Q: How does a small helical binder grip a site where aromatic and aliphatic side chains lie among positively charged lysines and arginines?

A: It has to cover the nonpolar surface while leaving polar groups with partners or access to water.

Q: The target is an SIS domain-containing protein from Candidatus Coproplasma: MENKSKAESYIGFCLRARKITLGTGAVDCLKRGVCLIIVCSTGSQNCFSLAQKFARRHSCPLMVCHCGLGRAVNKPGCKIAAVTDFQLAKAIVGAADENFELYAGGIN

The starting minibinder is: SEEEALELGREAARAIREGKLSDELAIELIEAFASEPESESLSELLDELIDAAAEAKGASRSEGIKFILRLMDKWFDSQ

Backbone model:
């Protein structure tokens, strides 16, 4: 019944374009090209700390997904994702809403 | 179906290279991709569409991605 938001649709585009990496292990292995980190609100404090570390490492924004990140990326249990395209990351950030919140603790 | 989405994608790629992609075909393409499960063939075709858009504009692949995002905006407006 509930319609997909713009942010969810852009995340779907990331999946189709292979511009999103899912899971803490895979994201930890990324060396460059990370343009946005998304963390699920249901993640542990450890998970959130890792997401902040990744965002600082890549000097990119951090976003919190409140509507179940695993559902949004069609991978149950996924708590962290990295968007690896600048245009797509910018589009997702610009589509921020109550379910995809830009984390205010980030720099500028 | 996947085959129908692939046919639309190939038509759209040709139209993009010729500078003739209509709004109607763009909306139909995005709708078809949104309706289909992920597949390697559809992902490869999306890469081709991005490259076609970049080549048609004499621009970077990033500009190709912007073009596809603009098609998605047209689809959003059509809902």
């Amino acid at each position: 019944m509930e319609n997909k938001s713009k942010a969810e649709s852009y995340i779907g585009f990331c999946l189709r374009a292979r511009k999103i990496t899912l899971g803490t292990g895979a994201v930890d292995c990324l060396k460059r090209g990370v343009c946005l980190i998304i963390v699920c609100s249901t993640g542990s404090q450890n998970c959130f700390s890792l997401a902040q570390k990744f965002a600082r490492r890549h000097s990119c924004p951090l976003m919190v997904c409140h509507c179940g990140l695993g559902r949004a990326v069609n991978k149950p249990g996924c708590k962290i994702a990295a968007v690896t395209d600048f245009q797509l990351a910018k589009a997702i950030v610009g589509a921020a809403d109550e379910n995809f919140e830009l984390y205010a603790g980030g720099i500028n | 179906s996947e085959e129908e989405a692939l046919e639309l994608g190939r038509e759209a790629a040709r139209a993009i290279r010729e500078g003739k992609l209509s709004d109607e075909l763009a909306i139909e393409l995005i709708e078809a991709f949104a309706s289909e499960p992920e597949s390697e063939s559809l992902s490869e075709l999306l890469d081709e569409l991005i490259d076609a858009a970049a080549e048609a504009k004499g621009a970077s692949r990033s500009e190709g991605i912007k073009f596809i995002l603009r098609l998605m905006d047209k689809w959003f407006d059509s809902q």

How is each variant judged?

A: Against the template, the best design so far. All structures and outcomes are computed predictions, with no assay behind them.

Q: Binder Leu69, in helix 4, touches target Tyr10, Phe13, Gln87 and Ala91. What is the predicted binding consequence of L69I?

A: Improvement. Ile69 keeps those partners and adds target Leu88, so branching nearer the backbone probably fits this patch better. The swap enters the template.

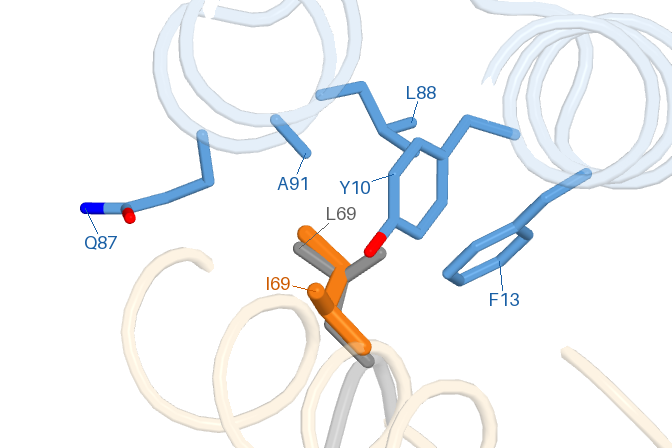
L69I beside target Tyr10, Phe13 and Leu88, with the old side chain gray, the new orange and target residues blue. Only one of the repeated predictions is pictured each time, with dashes for its possible hydrogen bonds; the text follows the consensus of the predictions, so the two can differ.

Q: Binder Ser43, in helix 3, hydrogen-bonds to the target's Arg16 backbone, and Phe76, in helix 4, touches target Ser5 and Lys6. Do S43H and F76H leave predicted affinity intact?

A: No, it drops. The binder shifts, with His43 against target Met1 and His76 against target Lys6. Lost backbone hydrogen bonds with target Arg16 may explain the drop.

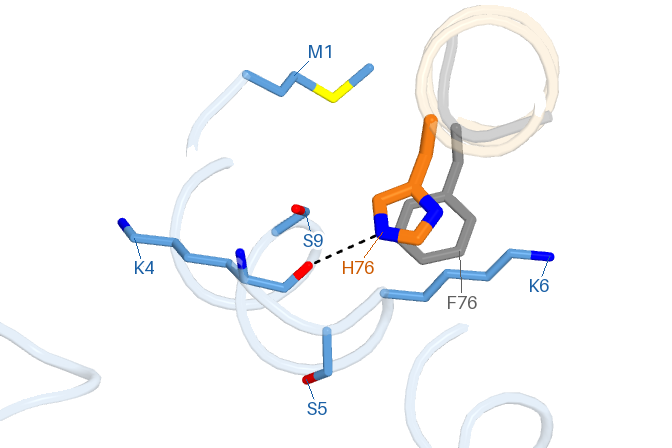
F76H near target Ser5, Lys6 and Ser9.

Q: Binder Phe33, in helix 2, and loop residue Glu36 make backbone hydrogen bonds to target Arg16. Met72, in helix 4, touches target Ser9, Tyr10 and Phe13. Do F33Y, E36D and M72F make a better or worse binder?

A: A far worse one is predicted, with no reliable placement, so contacts cannot explain it.

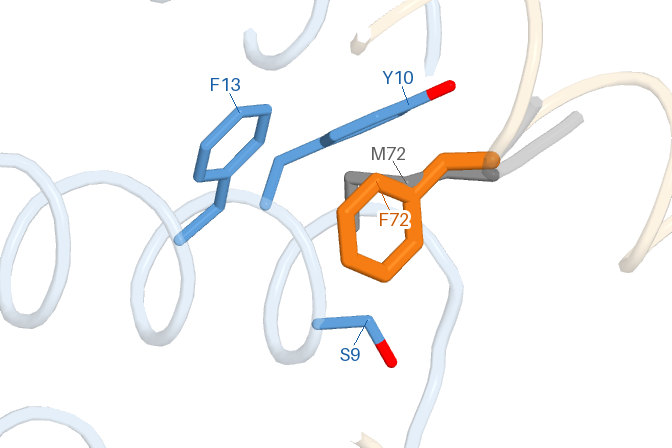
M72F beside target Ser9, Tyr10 and Phe13.

Q: Binder loop residue Glu38 grazes target Leu15 and Arg16, while Ser43 bonds to that arginine's backbone. What affinity change is expected from E38I with S43H?

A: An increase. Ile38 rests on target Leu15 and Arg16, while His43 keeps the bond and adds target Ala17 and Arg18. The extra packing probably helps, though neither swap is isolated. Both carry forward.

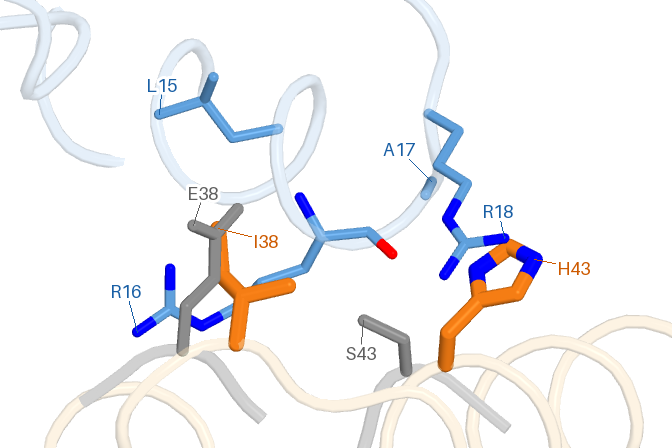
S43H and E38I along target Leu15 through Arg18.

Q: Binder Trp75, in helix 4, lies against target Met1. What is the predicted consequence of W75I?

A: A steep decline. Ile75 makes no lasting target contact. The large ring may supply reach or support the binder's own fold.

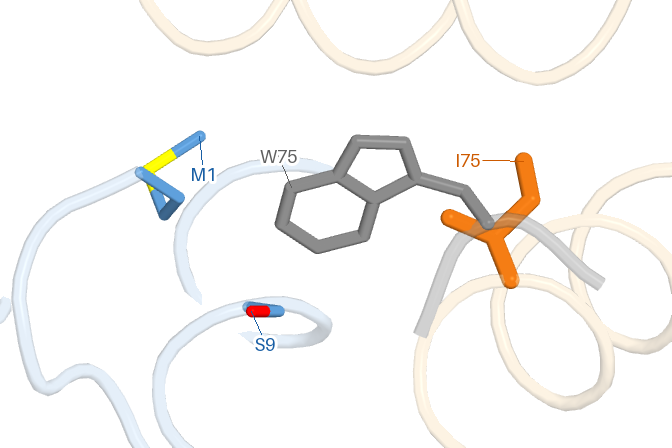
W75I near target Met1 and Ser9.

Q: Binder Glu31, in helix 2, brushes target Met1, and Leu46, in helix 3, covers target Phe13, Arg16 and Ala17. Does predicted affinity survive E31F with L46D?

A: No, it falls sharply, and the binder moves. Phe31 only skims target Ser9. Asp46 forms a salt bridge with target Arg16 but leaves Phe13 and Ala17, suggesting that a charge pair cannot replace nonpolar cover here.

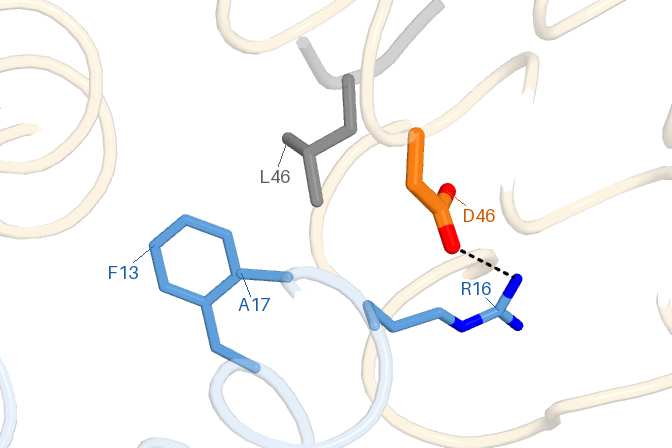
L46D beside target Phe13, Arg16 and Ala17.

Q: Binder Ile38 touches target Leu15 and Arg16, Ser62 in helix 4 hydrogen-bonds to target Gln87, and Phe76 meets target Ser5 and Lys6. Better or worse with I38V, S62V and F76L?

A: Far worse, by prediction. The binder repositions, neither valine holds a contact, and Leu76 keeps only target Lys6. Shorter reach and the missing hydroxyl may both contribute.

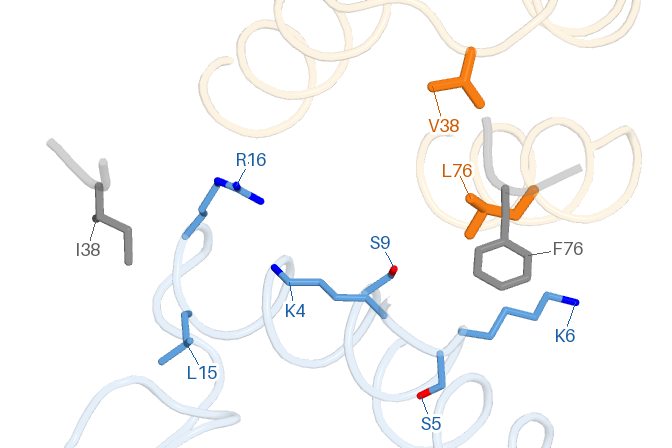
F76L and I38V with target Ser5, Lys6, Leu15 and Arg16.

Q: Binder Glu7, in helix 1, has no stable target contact, Ala34 in helix 2 grazes target Arg16, and Phe76 touches target Ser5 and Lys6. What is expected from E7R, A34Q and F76H?

A: An increase in predicted affinity. Gln34 and His76 both hydrogen-bond to target Ser9, His76 also touches target Lys6, and Arg7 finds no steady partner. Engaging the serine is a plausible reason, though F76H also appears in an earlier losing pair. All three join the template.

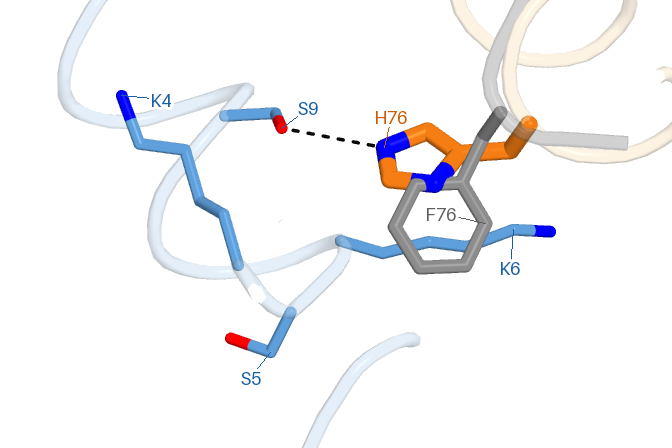
F76H beside target Lys4, Ser5, Lys6 and Ser9.

Q: Binder His43 now touches target Ala17 and Arg18, Ile65 in helix 4 meets target Phe13, Asp85 and Leu88, and His76 bonds to target Ser9. Briefly, what follows from H43E, I65L and H76E?

A: A large predicted decline. No dependable complex emerges, so the cause is unclear, although glutamates might seem suited to a positive site.

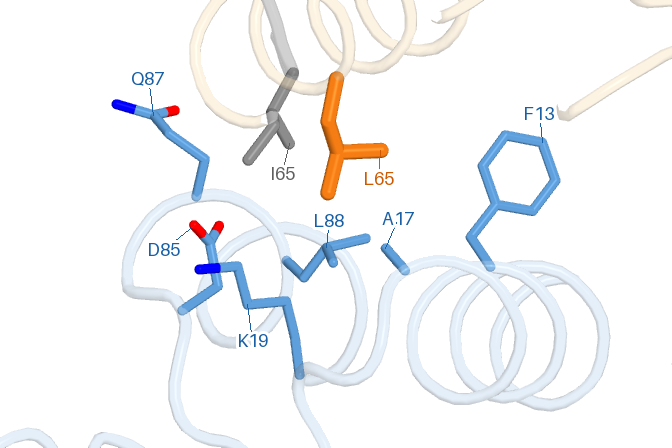
I65L among target Phe13, Asp85 and Leu88.

Q: Do H43A and H76F, replacing those same histidines, preserve modelled affinity?

A: No, it drops. Ala43 scarcely reaches target Arg16 and Arg18, and Phe76 returns to target Ser5 and Lys6. Lost packing and the lost bond to target Ser9 could each matter.

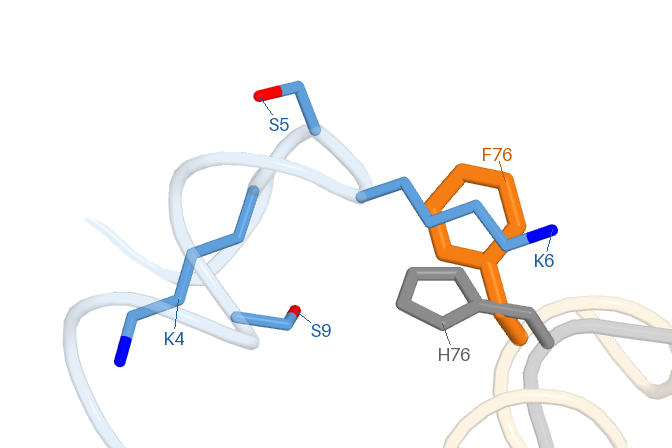
H76F near target Ser5, Lys6 and Ser9.

Q: Binder His43 and Leu46 both touch target Ala17, among other partners, and Lys66, in helix 4, touches target Gln87. Better or worse with H43R, L46Y and K66A?

A: Predicted to be worse. Arg43 bonds to the target's Leu15 backbone but sits near its Arg18, probably causing repulsion. Tyr46 keeps target Phe13 and Arg16 but loses Ala17, while Ala66 still meets target Gln87.

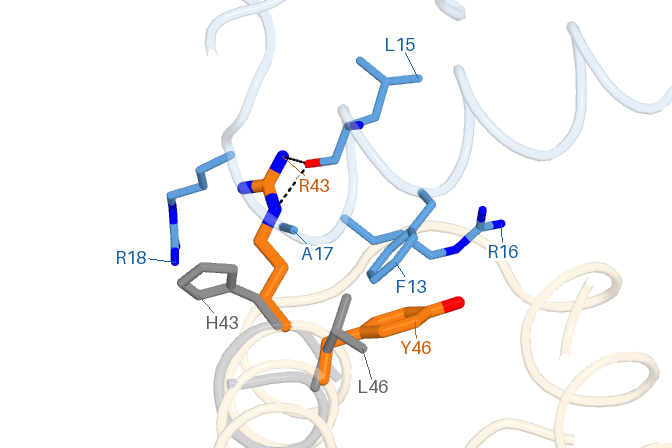
H43R and L46Y with target Phe13, Arg16, Ala17 and Arg18.

Q: Binder Ile68, in helix 4, rests on target Phe13, and His43 on target Ala17 and Arg18. What affinity change is expected from H43R with I68T?

A: A large decrease. Arg43 pairs with target Glu2 instead, and binder Phe33 loses its bond to target Arg16. Thr68 still touches target Phe13, but a smaller, polar group probably suits that ring less well.

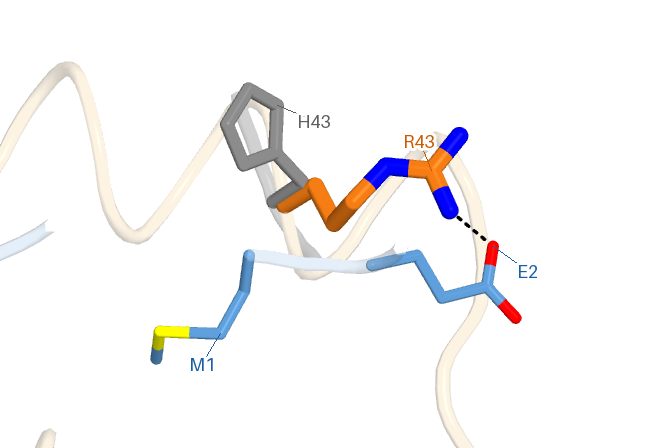
H43R near target Met1 and Glu2, with the old binder overlaid on the new pose.

Q: Binder Phe33 bonds to target Arg16, Trp75 now just brushes target Ser9, and His76 bonds to that serine. What is the predicted consequence of F33D, W75Q and H76E?

A: A severe decline, with no trustworthy arrangement to inspect. Removing three rings might disturb the binder's own packing, but that is conjecture.

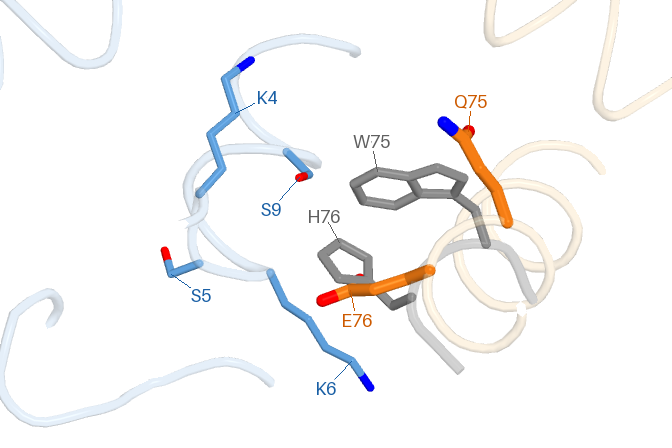
H76E and W75Q near target Lys6 and Ser9.

Q: Binder Glu36 bonds to target Arg16, Ile68 touches target Phe13, and Met72 spans target Ser9, Tyr10 and Phe13. Does predicted affinity hold with E36P, I68F and M72H?

A: No, it falls. Pro36 loses contact, both new rings touch target Phe13, and His72 bonds to target Arg16. That apparently fails to offset losing two backbone bonds to that arginine and both bonds to target Ser9.

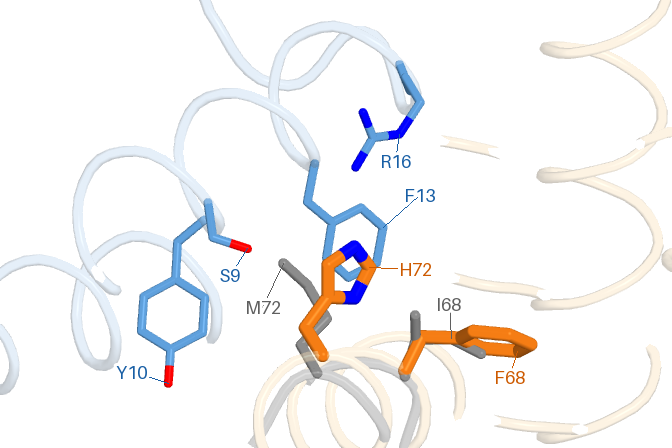
M72H and I68F beside target Ser9, Tyr10, Phe13 and Arg16.

Q: Binder Phe33 bonds to target Arg16, and Ile69 nestles among target Tyr10, Phe13, Gln87, Leu88 and Ala91. Better or worse with F33S and I69Y?

A: Far worse in the prediction, which settles on no convincing placement. Tyrosine may be too bulky there, but the swaps cannot be separated.

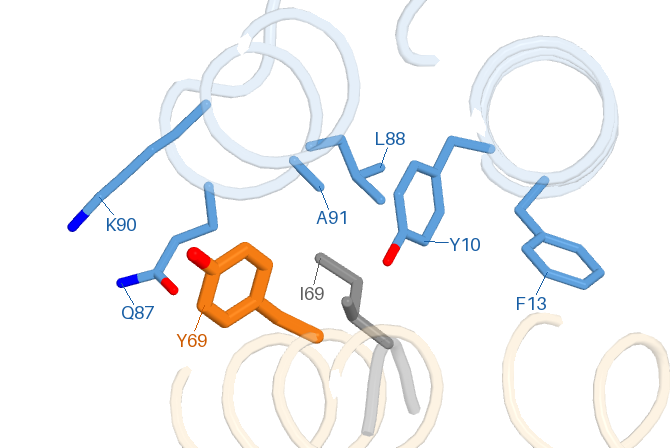
I69Y among target Tyr10, Phe13, Leu88 and Ala91.

Q: Binder Phe33 and Gln34 bond to target Arg16 and Ser9 respectively, and Ile50, in helix 3, touches target Phe13. What affinity change is expected from F33M, Q34R and I50A?

A: A large decrease. Met33 and Arg34 hold no contacts, and the binder slides, with Ala50 against target Phe13 and Arg16. Losing the helix 2 anchors is a likely contributor.

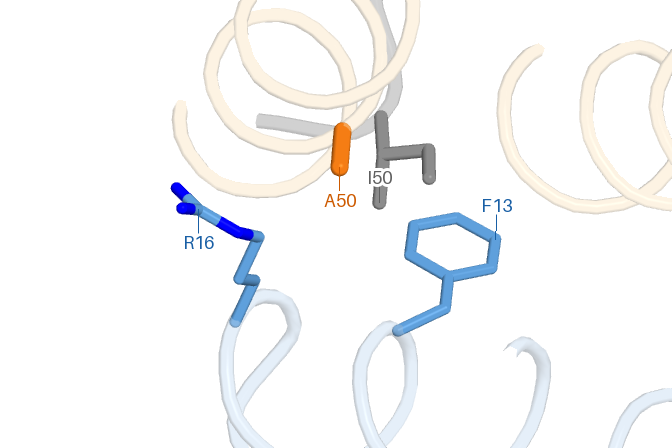
I50A near target Phe13 and Arg16, with the old binder overlaid on the new pose.

Q: Binder Leu46 covers target Phe13, Arg16 and Ala17, and Met72 covers target Ser9, Tyr10 and Phe13. In brief, what do L46Y and M72F do?

A: They bring a steep predicted decline. Tyr46 loses target Ala17 and Phe72 loses target Tyr10. Rigid rings seem to follow this surface less well than aliphatic chains.

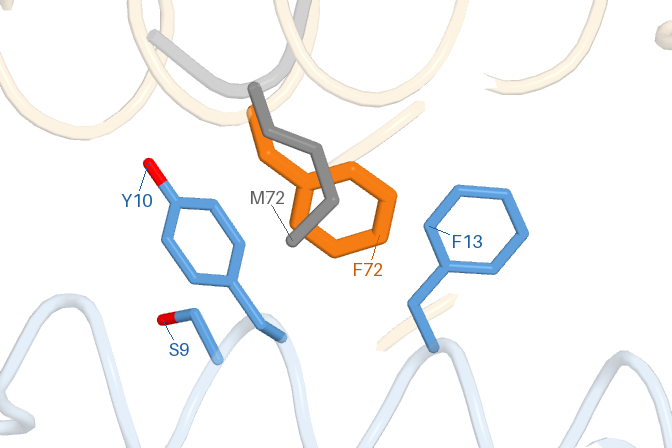
M72F against target Ser9, Tyr10 and Phe13.

Q: Which design is best overall?

A: The template carrying E7R, A34Q, E38I, S43H, L69I and F76H. It has a confidently modelled interface and is predicted to bind far better than the start: SEEEALRLGREAARAIREGKLSDELAIELIEAFQSEPISESLHELLDELIDAAAEAKGASRSEGIKFIIRLMDKWHDSQ

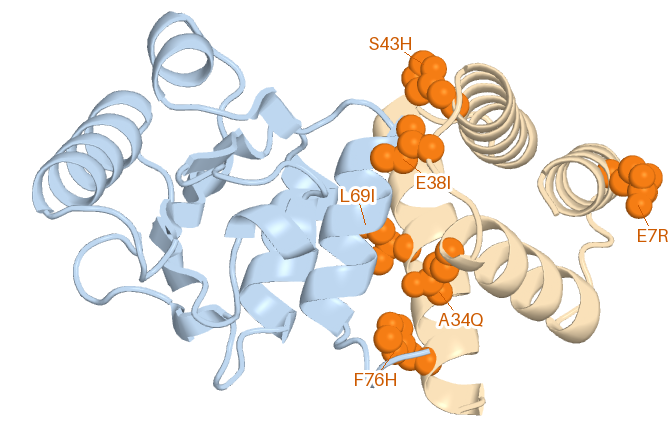
The final complex, with the target pale blue, the binder pale orange and changed side chains as orange spheres.

Q: What does this target want from a binder?

A: The predictions favor aliphatic cover around target Phe13, supplied by binder Leu46, Ile50, Ile65, Ile68, Ile69 and Met72. Around that core, they favor binder Ile38 against target Leu15, and His43 against target Ala17 and Arg18. They also favor keeping binder Trp75, despite its sparse contacts.

The favored polar links run from binder Gln34 and His76 to target Ser9, Asp73 to target Tyr10, Ser62 to target Gln87, and Glu40 to target Arg18, along with backbone bonds from binder Phe33 and Glu36 to target Arg16.

The predictions disfavor new rings or polar groups in the core, arginine at binder position 43, and acids that replace packing residues. Those warnings rest on combined swaps, so the blame at any one position is uncertain.